# An antibody Fv against a Variovorax transcriptional repressor

The target was a transcriptional repressor from Variovorax sp. PDC80.

Target sequence: MRHAVRTRTDPRHVPLELEILAESARNRSVAKFFQRADRAIHEKIEGVVEAIPSARGLSAAELEATIDVIVAMSDGLVFRAVGNPKMNKEEVGKVMQRVVRFLVEDRKS

Starting Fv, numbered sequentially along each chain, with H: and L: distinguishing its heavy- and light-chain residues from the target's: VH: EVKLHQSGAELVNPGASVKISCKAPGYEIYLQVMEWVKQRPGHGLEWIGEIVAFLGRINYNEKFKDKATFTADTSSNTAYMQLSSLTSDDSAVYYCAKLTLRYWGQGTTVTVSS VL: DIELTQSPSSMYASLGERVTITCKASQDIKNRLNWFQQKPGKSPKTLIYHADRLMDGVPSRFSGSGSGQDYSLIISSLEFEDMGIYYCLQVRELPFTFGGGTKLELK

The two are predicted to dock like this:
Amino acid sequence: MRHAVRTRTDPRHVPLELEILAESARNRSVAKFFQRADRAIHEKIEGVVEAIPSARGLSAAELEATIDVIVAMSDGLVFRAVGNPKMNKEEVGKVMQRVVRFLVEDRKS
Amino acid sequence: EVKLHQSGAELVNPGASVKISCKAPGYEIYLQVMEWVKQRPGHGLEWIGEIVAFLGRINYNEKFKDKATFTADTSSNTAYMQLSSLTSDDSAVYYCAKLTLRYWGQGTTVTVSS
Amino acid sequence: DIELTQSPSSMYASLGERVTITCKASQDIKNRLNWFQQKPGKSPKTLIYHADRLMDGVPSRFSGSGSGQDYSLIISSLEFEDMGIYYCLQVRELPFTFGGGTKLELK
Repeated sequence: MRHAVRTRTDPRHVPLELEILAESARNRSVAKFFQRADRAIHEKIEGVVEAIPSARGLSAAELEATIDVIVAMSDGLVFRAVGNPKMNKEEVGKVMQRVVRFLVEDRKS
Repeated sequence: EVKLHQSGAELVNPGASVKISCKAPGYEIYLQVMEWVKQRPGHGLEWIGEIVAFLGRINYNEKFKDKATFTADTSSNTAYMQLSSLTSDDSAVYYCAKLTLRYWGQGTTVTVSS
Repeated sequence: DIELTQSPSSMYASLGERVTITCKASQDIKNRLNWFQQKPGKSPKTLIYHADRLMDGVPSRFSGSGSGQDYSLIISSLEFEDMGIYYCLQVRELPFTFGGGTKLELK
């Protein structure tokens, strides 16, 4: 998760991601481009989640929902980078890692 | 699109060992689970096992536990599978794959001479 | 180990025909099922993951359905390029296991 936090809050990419998101609401071609980019992010996060041993205990539906929640948190970091440019990315990454572990592991018990 | 690149075909003698490499230039393939699969005509496909290199986590199919050994090289972002004590039953095409068998390498043909 | 039984083992179909291939698991696999295509001398190409999710770049004539133990791959209108062997694969529990394959040939 720390790598994902650094990637999603990179000031070189944040303005472009926000522009693409806003235009996606109005432009079908841009929305399709955004959906492909979103899938790439989803796959990266899923790869990290699947490395957690208990992730295999999730049904496909549970796994997809879990990944969507994690992606939503990651997407929110793009917005947070604008609102709080001095955000402590390392500490946020540690917290997100705990949340991801909780979402995957807690359901087994 | 991620492309997995495997080492080339091998022709080997019985009793020898062979080491197959798998790499994907680019992103952190080393940080994700790498799967290994065997395909023989008449025997279908078989999952050999998986490795998560940065966690040191390795799961072998019990059938292959004494045949295959997985390693990885952090500096080159390359995964390896070594097959030992080769017999004619080990003649097959071997694949690496990622993201829970969604993206596949091109395959490495191993032929054990008779 | 979870066993996957594909049906049929081979079939002939005409261009434009609707094709259905089935995969039955020995226990509930919670939609943790992939479908992939393999052409002679080529590596596998995943078509469907999570039972019904289409991989990017796969034509929309392919679809997946099912739940529990019973799953299907559907080709709505067969094209010449769809010839090859189709496999199901469960990723619910280790060891991962494969169906026996379905060879699809032009009639």

All structures and binding outcomes here were computed predictions, and none was checked by experiment.

## The contacts at A51, E64 and E43

The first variant was H:R57→Q, in CDR-H2. The arginine had hydrogen-bonded to the backbone of A51 while lying near the like-charged R56. Predicted binding held steady, and the starting design remained the baseline. The glutamine only grazed P53, against which H:L55 now packed. Losing a hydrogen bond may have been offset by relieving repulsion.

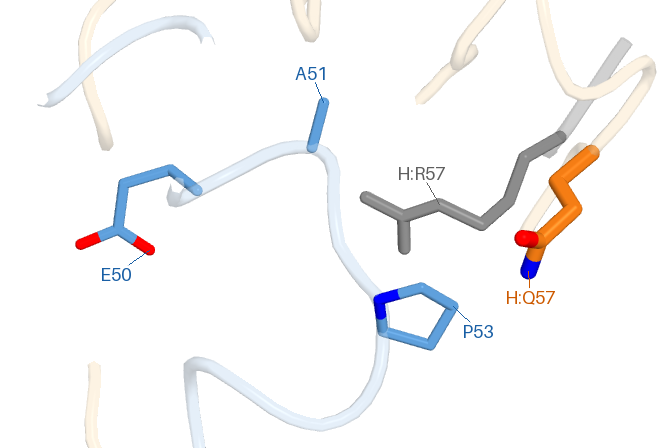
H:R57→Q near E50, A51 and P53, with the old side chain in gray, the new one in orange and target residues in blue. In every panel, a dashed line is a polar contact in that particular model; a bond that most other predictions lack is treated as absent in the text.

L:R53→K changed a CDR-L2 arginine that packed against E64 and formed a salt bridge with it. This left an about equally good binder in the model, and the baseline stood. The lysine scarcely reached E64, and L:R92 lost its hydrogen bond to the G57 backbone. The salt bridge seemed dispensable, at least with a positive charge still nearby.

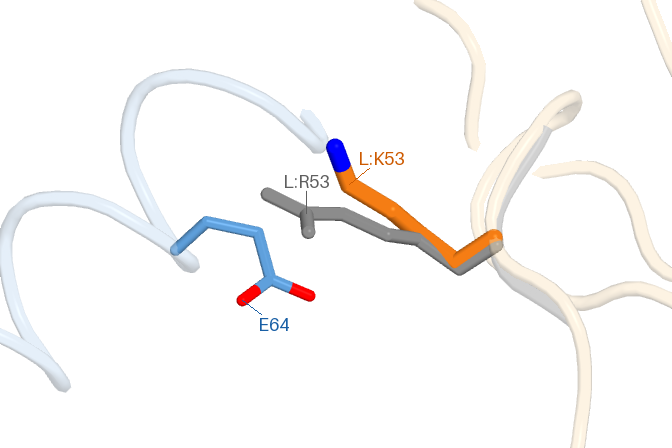
L:R53→K beside E64.

Next came H:L99→H/L:Y49→W. The CDR-H3 leucine had packed against E43 and E46, and the framework tyrosine had hydrogen-bonded to R39. The predicted outcome was a steep decline, and the pair was discarded. No reliable pose emerged. A polar ring in place of leucine or the bulk of tryptophan could have been responsible, but the two could not be separated.

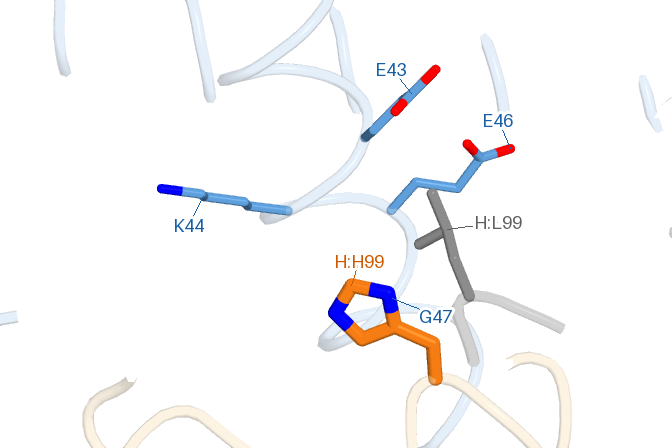
H:L99→H among E43, K44, E46 and G47.

## R56 and its neighbours

L:F96→P removed a CDR-L3 ring that lay against R56. Modelled binding was essentially unchanged, as was the baseline. Proline made only glancing contact, but L:V91 gained a backbone hydrogen bond to R56, H:T100 packed on E50, and L:R92 traded its hydrogen bond with G57 for packing. These adjustments may have compensated for the ring.

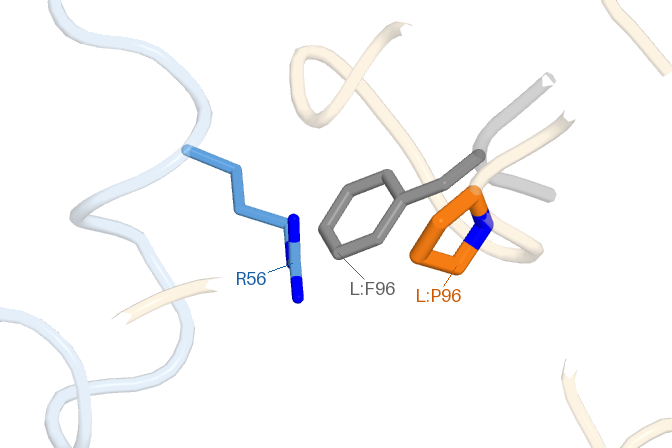
L:F96→P beside R56.

L:R32→V replaced a well-connected CDR-L1 residue. Although close to the positive R56, this arginine formed a salt bridge with E50, hydrogen-bonded to the backbones of A55 and L58, and packed on A60. The mutation gave a weaker predicted binder and was dropped. Valine packed against S59 and A60, while H:R102 picked up a salt bridge to E50. That apparently could not replace a long side chain donating hydrogen bonds directly to the target's main chain.

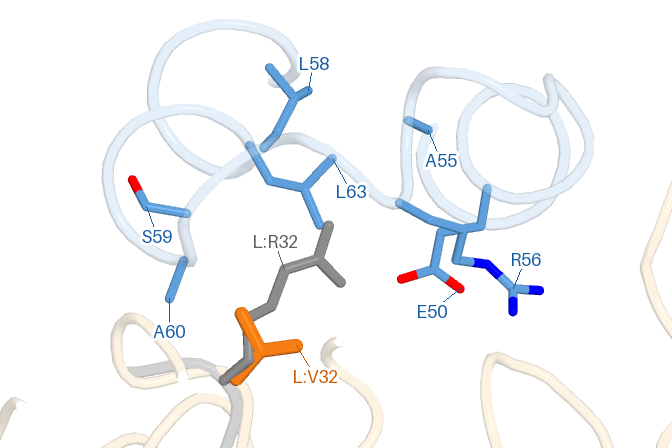
L:R32→V with E50, A55, R56, L58, S59, A60 and L63.

## Along the helices and the intervening loop

H:Y103→V altered the CDR-H3 tyrosine that both packed against E43 and hydrogen-bonded to it. The result was a decline in predicted binding, so tyrosine stayed. Valine made no lasting contact, and the losses spread to the H:L99 packing on E46, the L:R32 salt bridge and the L:R92 bond to G57. The tyrosine probably helped seat the wider interface.

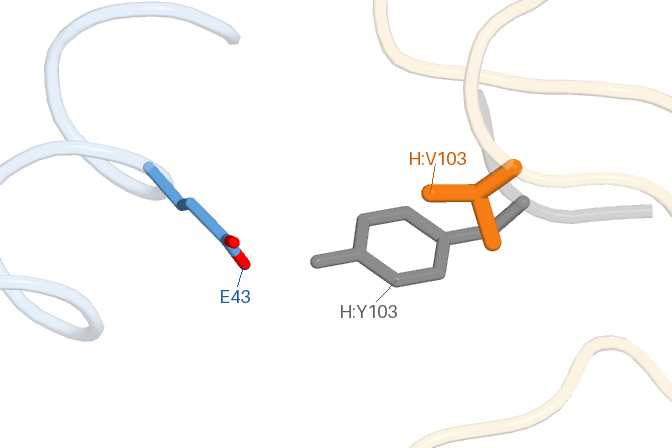
H:Y103→V beside E43.

With H:V52→T, at a CDR-H2 valine resting against A51, computed binding stayed about level and the baseline was kept. Threonine, similar in shape but more polar, just brushed A51. This small hydrophobic contact seemed to contribute little.

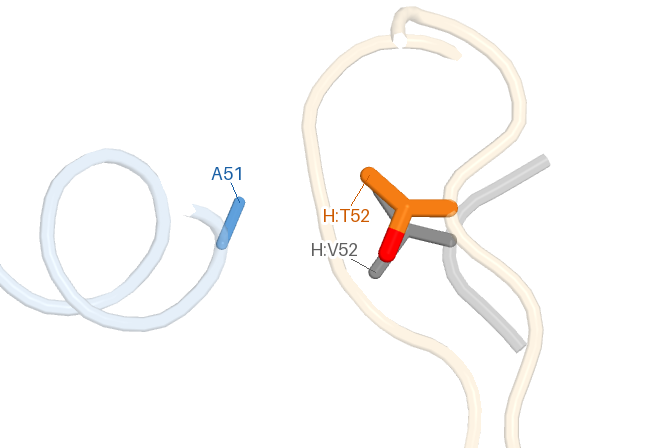
H:V52→T beside A51.

L:H50→I replaced the CDR-L2 histidine that packed on A60 and E64 and hydrogen-bonded to E64. It left a far weaker binder by prediction and was rejected. The complex could no longer be placed with confidence. A branched, nonpolar side chain probably suited this acidic surface much less than a flat ring able to donate a hydrogen bond.

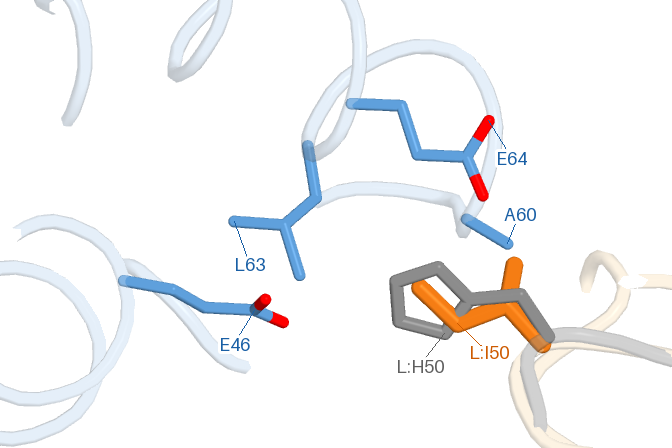
L:H50→I near E46, A60, L63 and E64, with the variant laid onto the earlier design's pose.

H:R57→S/L:L54→M again removed the arginine bonded to the A51 backbone, along with a leucine that had no stable target contact. The model showed no real change in binding, and neither mutation was adopted. Neither new residue engaged the target. As with glutamine, the result suggested that H:R57 was replaceable.

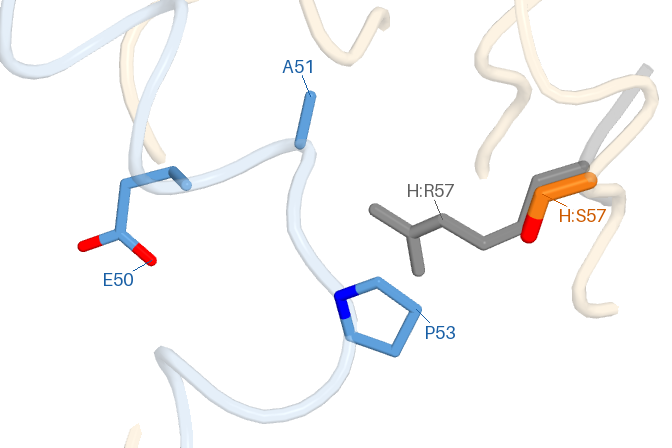
H:R57→S near E50, A51 and P53.

L:R32→S returned to the arginine linking E50 with the A55 and L58 backbones. Predicted binding dropped sharply, and the arginine was retained. There was no dependable pose to inspect. Serine was presumably too short for the arginine's polar contacts and also lacked the nonpolar surface that had let valine pack.

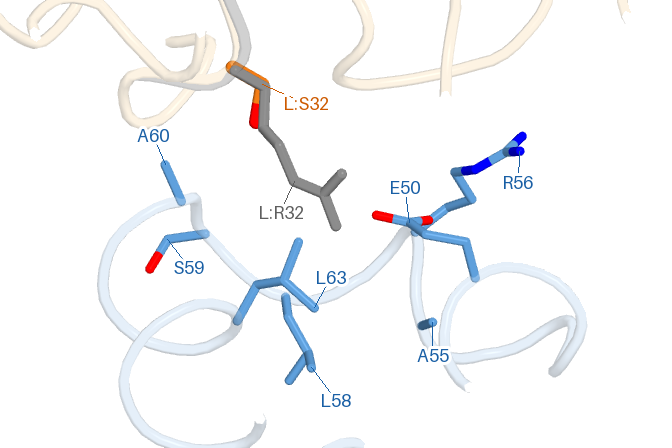
L:R32→S with E50, A55, R56, L58, S59, A60 and L63, the variant laid onto the earlier design's pose.

H:R102→H/H:Y103→F changed both the arginine salt-bridged to E46 and the tyrosine bonded to E43. The pair made a much weaker predicted binder, with no settled pose, and was set aside. Histidine is shorter and mostly neutral, and phenylalanine lacks the hydroxyl, so both glutamates probably lost their polar partners here. Neither mutation could be blamed individually.

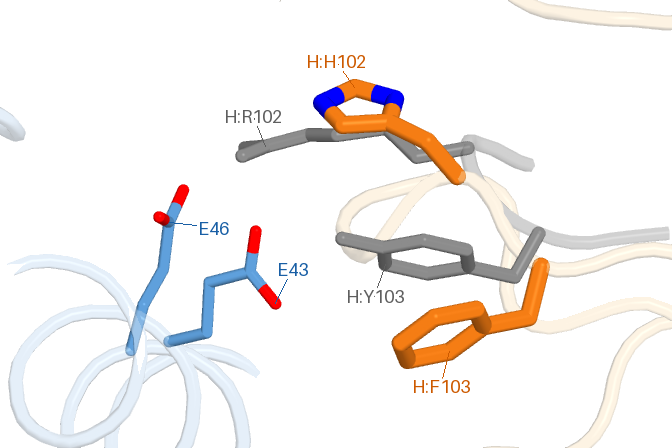
H:R102→H/H:Y103→F near E43 and E46, with the variant laid onto the earlier design's pose.

## The heavy-chain face from E43 to R56

H:L31→D changed a CDR-H1 leucine that only skimmed A51. The outcome was an improvement in predicted binding, and this variant became the baseline. The aspartate lightly touched G47, V48 and A51. Its neighbour H:Q32 gained a hydrogen bond to the K44 backbone, while L:R92 lost its bond to G57. The aspartate's own contacts did not explain the gain, which may have come from a better-seated loop.

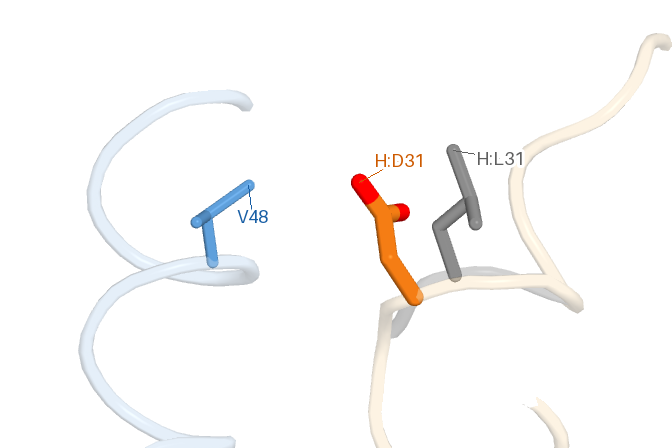
H:L31→D beside V48.

H:Y27→D/L:H50→F replaced a tyrosine that grazed the target's histidine 3, together with the light-chain histidine, which in this baseline hydrogen-bonded to both E46 and E64. Modelled binding fell, and the pair was not kept. The pose shifted, leaving the aspartate barely at K44 and the phenylalanine against A60 and L63. H:F54 gained contact with V48 and L:R32 with R56, but H:Q32 lost its hold on K44 and G47, and the H:E35 salt bridge to R56 broke. Losing the histidine's hydrogen bonds would fit the isoleucine result, although H:Y27→D may have contributed.

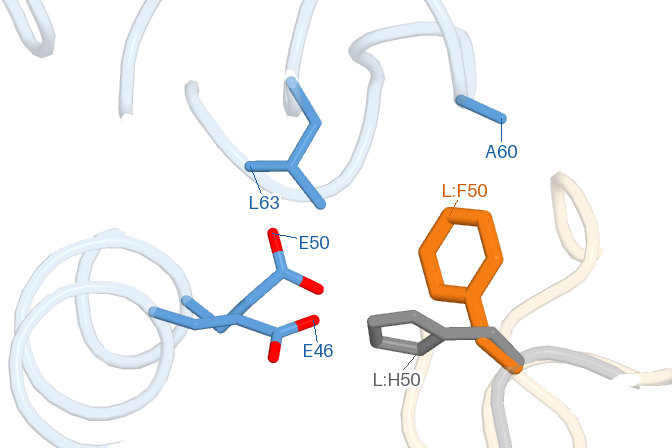
L:H50→F with E46, E50, A60 and L63, the old binder laid onto the new pose.

H:F54→R, at a CDR-H2 position with no persistent target contact, left a comparable predicted binder and the baseline unchanged. The arginine came near the target's R101, a like charge, and found no favorable partner. The position appeared peripheral enough to tolerate this.

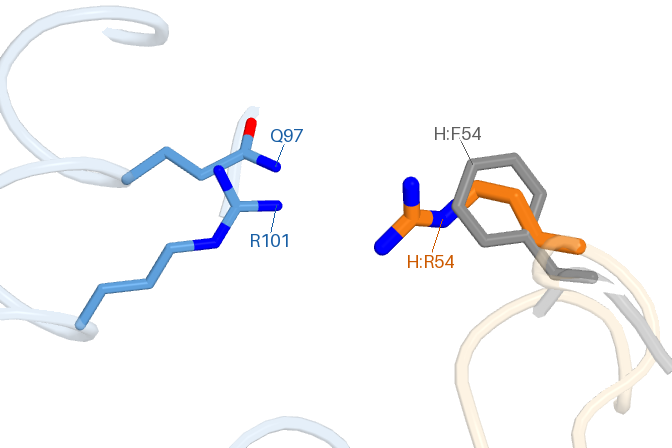
H:F54→R near Q97 and R101.

H:L99→N put an amide in place of the leucine packed against E43 and E46. Computed binding declined, so leucine stayed. Asparagine hydrogen-bonded to the E43 backbone and L:R92 regained its bond to G57, but the leucine's packing was gone. Glutamates have nonpolar stems, and covering them seemed to be worth more than the new bonds. The earlier histidine variant was consistent with this.

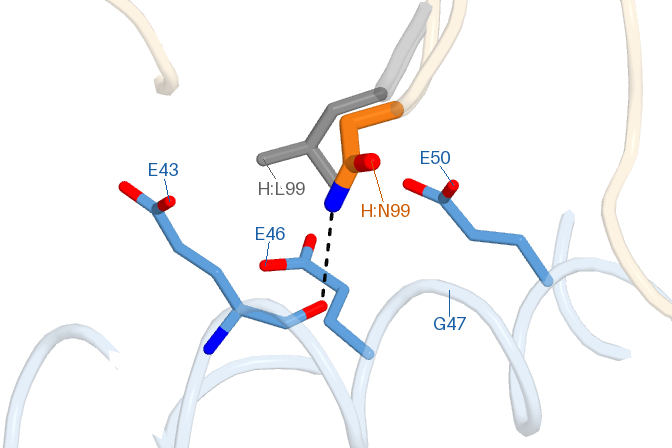
H:L99→N among E43, E46, G47 and E50.

H:V33→F/H:F54→R combined a mutation of the CDR-H1 valine packed on A51 with the arginine already tried at the non-contacting H:F54. Predicted binding rose, and both mutations entered the baseline. The phenylalanine packed across E50, A51 and R56, the arginine made no stable contact, and H:Q32 lost its bond to K44. Since H:F54→R alone had been neutral, the gain most likely came from the larger ring filling space over the small alanine and reaching the long side chains around it.

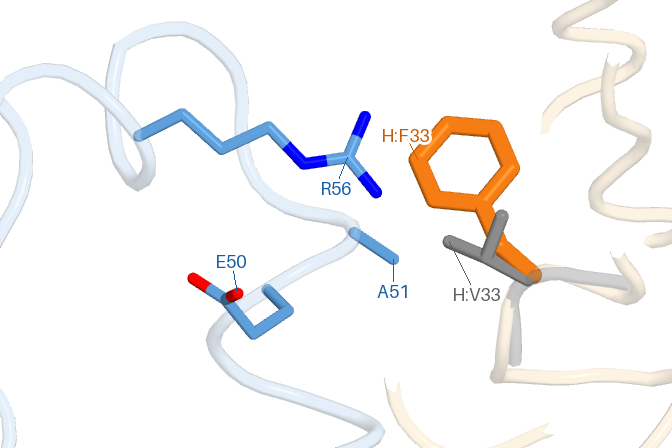
H:V33→F against E50, A51 and R56.

H:E50→R/H:Y103→D reversed the charge of a binder glutamate salt-bridged to R56 and replaced the tyrosine bonded to E43. This left a far weaker binder in the model, without a credible pose, and was discarded. Each mutation would be expected to bring like charges together, arginine against R56 and aspartate against E43, though their separate costs were unknown.

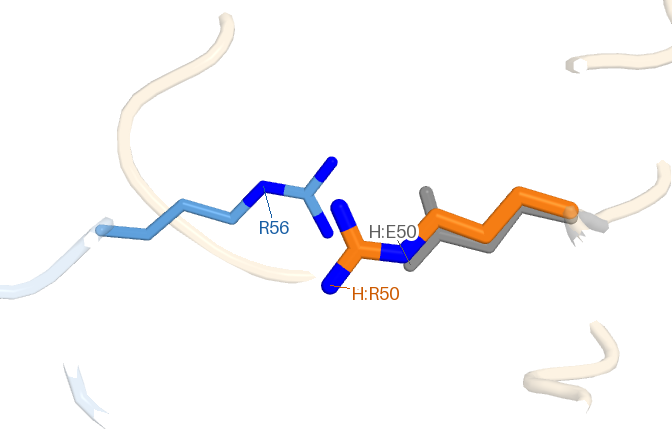
H:E50→R beside R56, with the variant laid onto the earlier design's pose.

## What the target asks of a binder

The best design carried H:L31→D/H:V33→F/H:F54→R. Its predicted binding was far better than that of the start, although confidence in the modelled interface was only moderate.

Final sequence: VH: EVKLHQSGAELVNPGASVKISCKAPGYEIYDQFMEWVKQRPGHGLEWIGEIVARLGRINYNEKFKDKATFTADTSSNTAYMQLSSLTSDDSAVYYCAKLTLRYWGQGTTVTVSS VL: DIELTQSPSSMYASLGERVTITCKASQDIKNRLNWFQQKPGKSPKTLIYHADRLMDGVPSRFSGSGSGQDYSLIISSLEFEDMGIYYCLQVRELPFTFGGGTKLELK

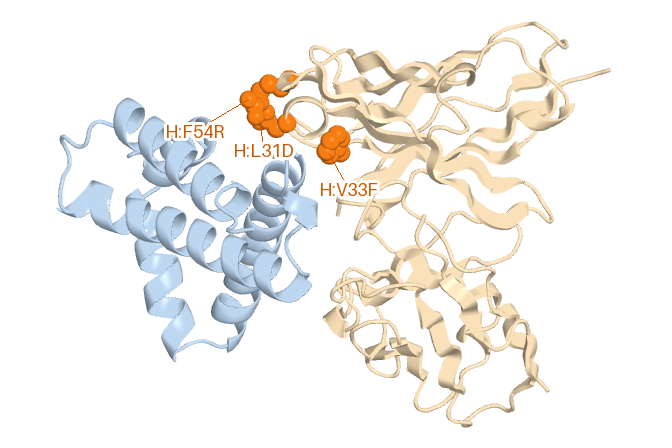
The whole final complex, with the target in pale blue, the binder in pale orange and side chains that differ from the start as orange spheres.

The predictions favored long or ring-shaped polar side chains against the target's glutamates. The clearest cases were arginine at L:32 for E50 and the A55 and L58 backbones, histidine at L:50 for E46 and E64, and tyrosine at H:103 for E43. The salt bridges from H:R102 to E46 and from H:E35 and H:E50 to R56 persisted in the final model, though none of those residues was mutated alone.

The models also favored leucine at H:99 over the glutamate stems, phenylalanine at H:33 across E50, A51 and R56, and aspartate over leucine at H:31. H:52, H:54, H:57, L:53 and L:96 tolerated the substitutions tried. The changes to avoid, by these predictions, were shortening L:R32, stripping hydrogen-bond donors from L:50 or H:103, trading the packing of H:L99 for a polar contact, and probably setting like charges directly against E43 or R56.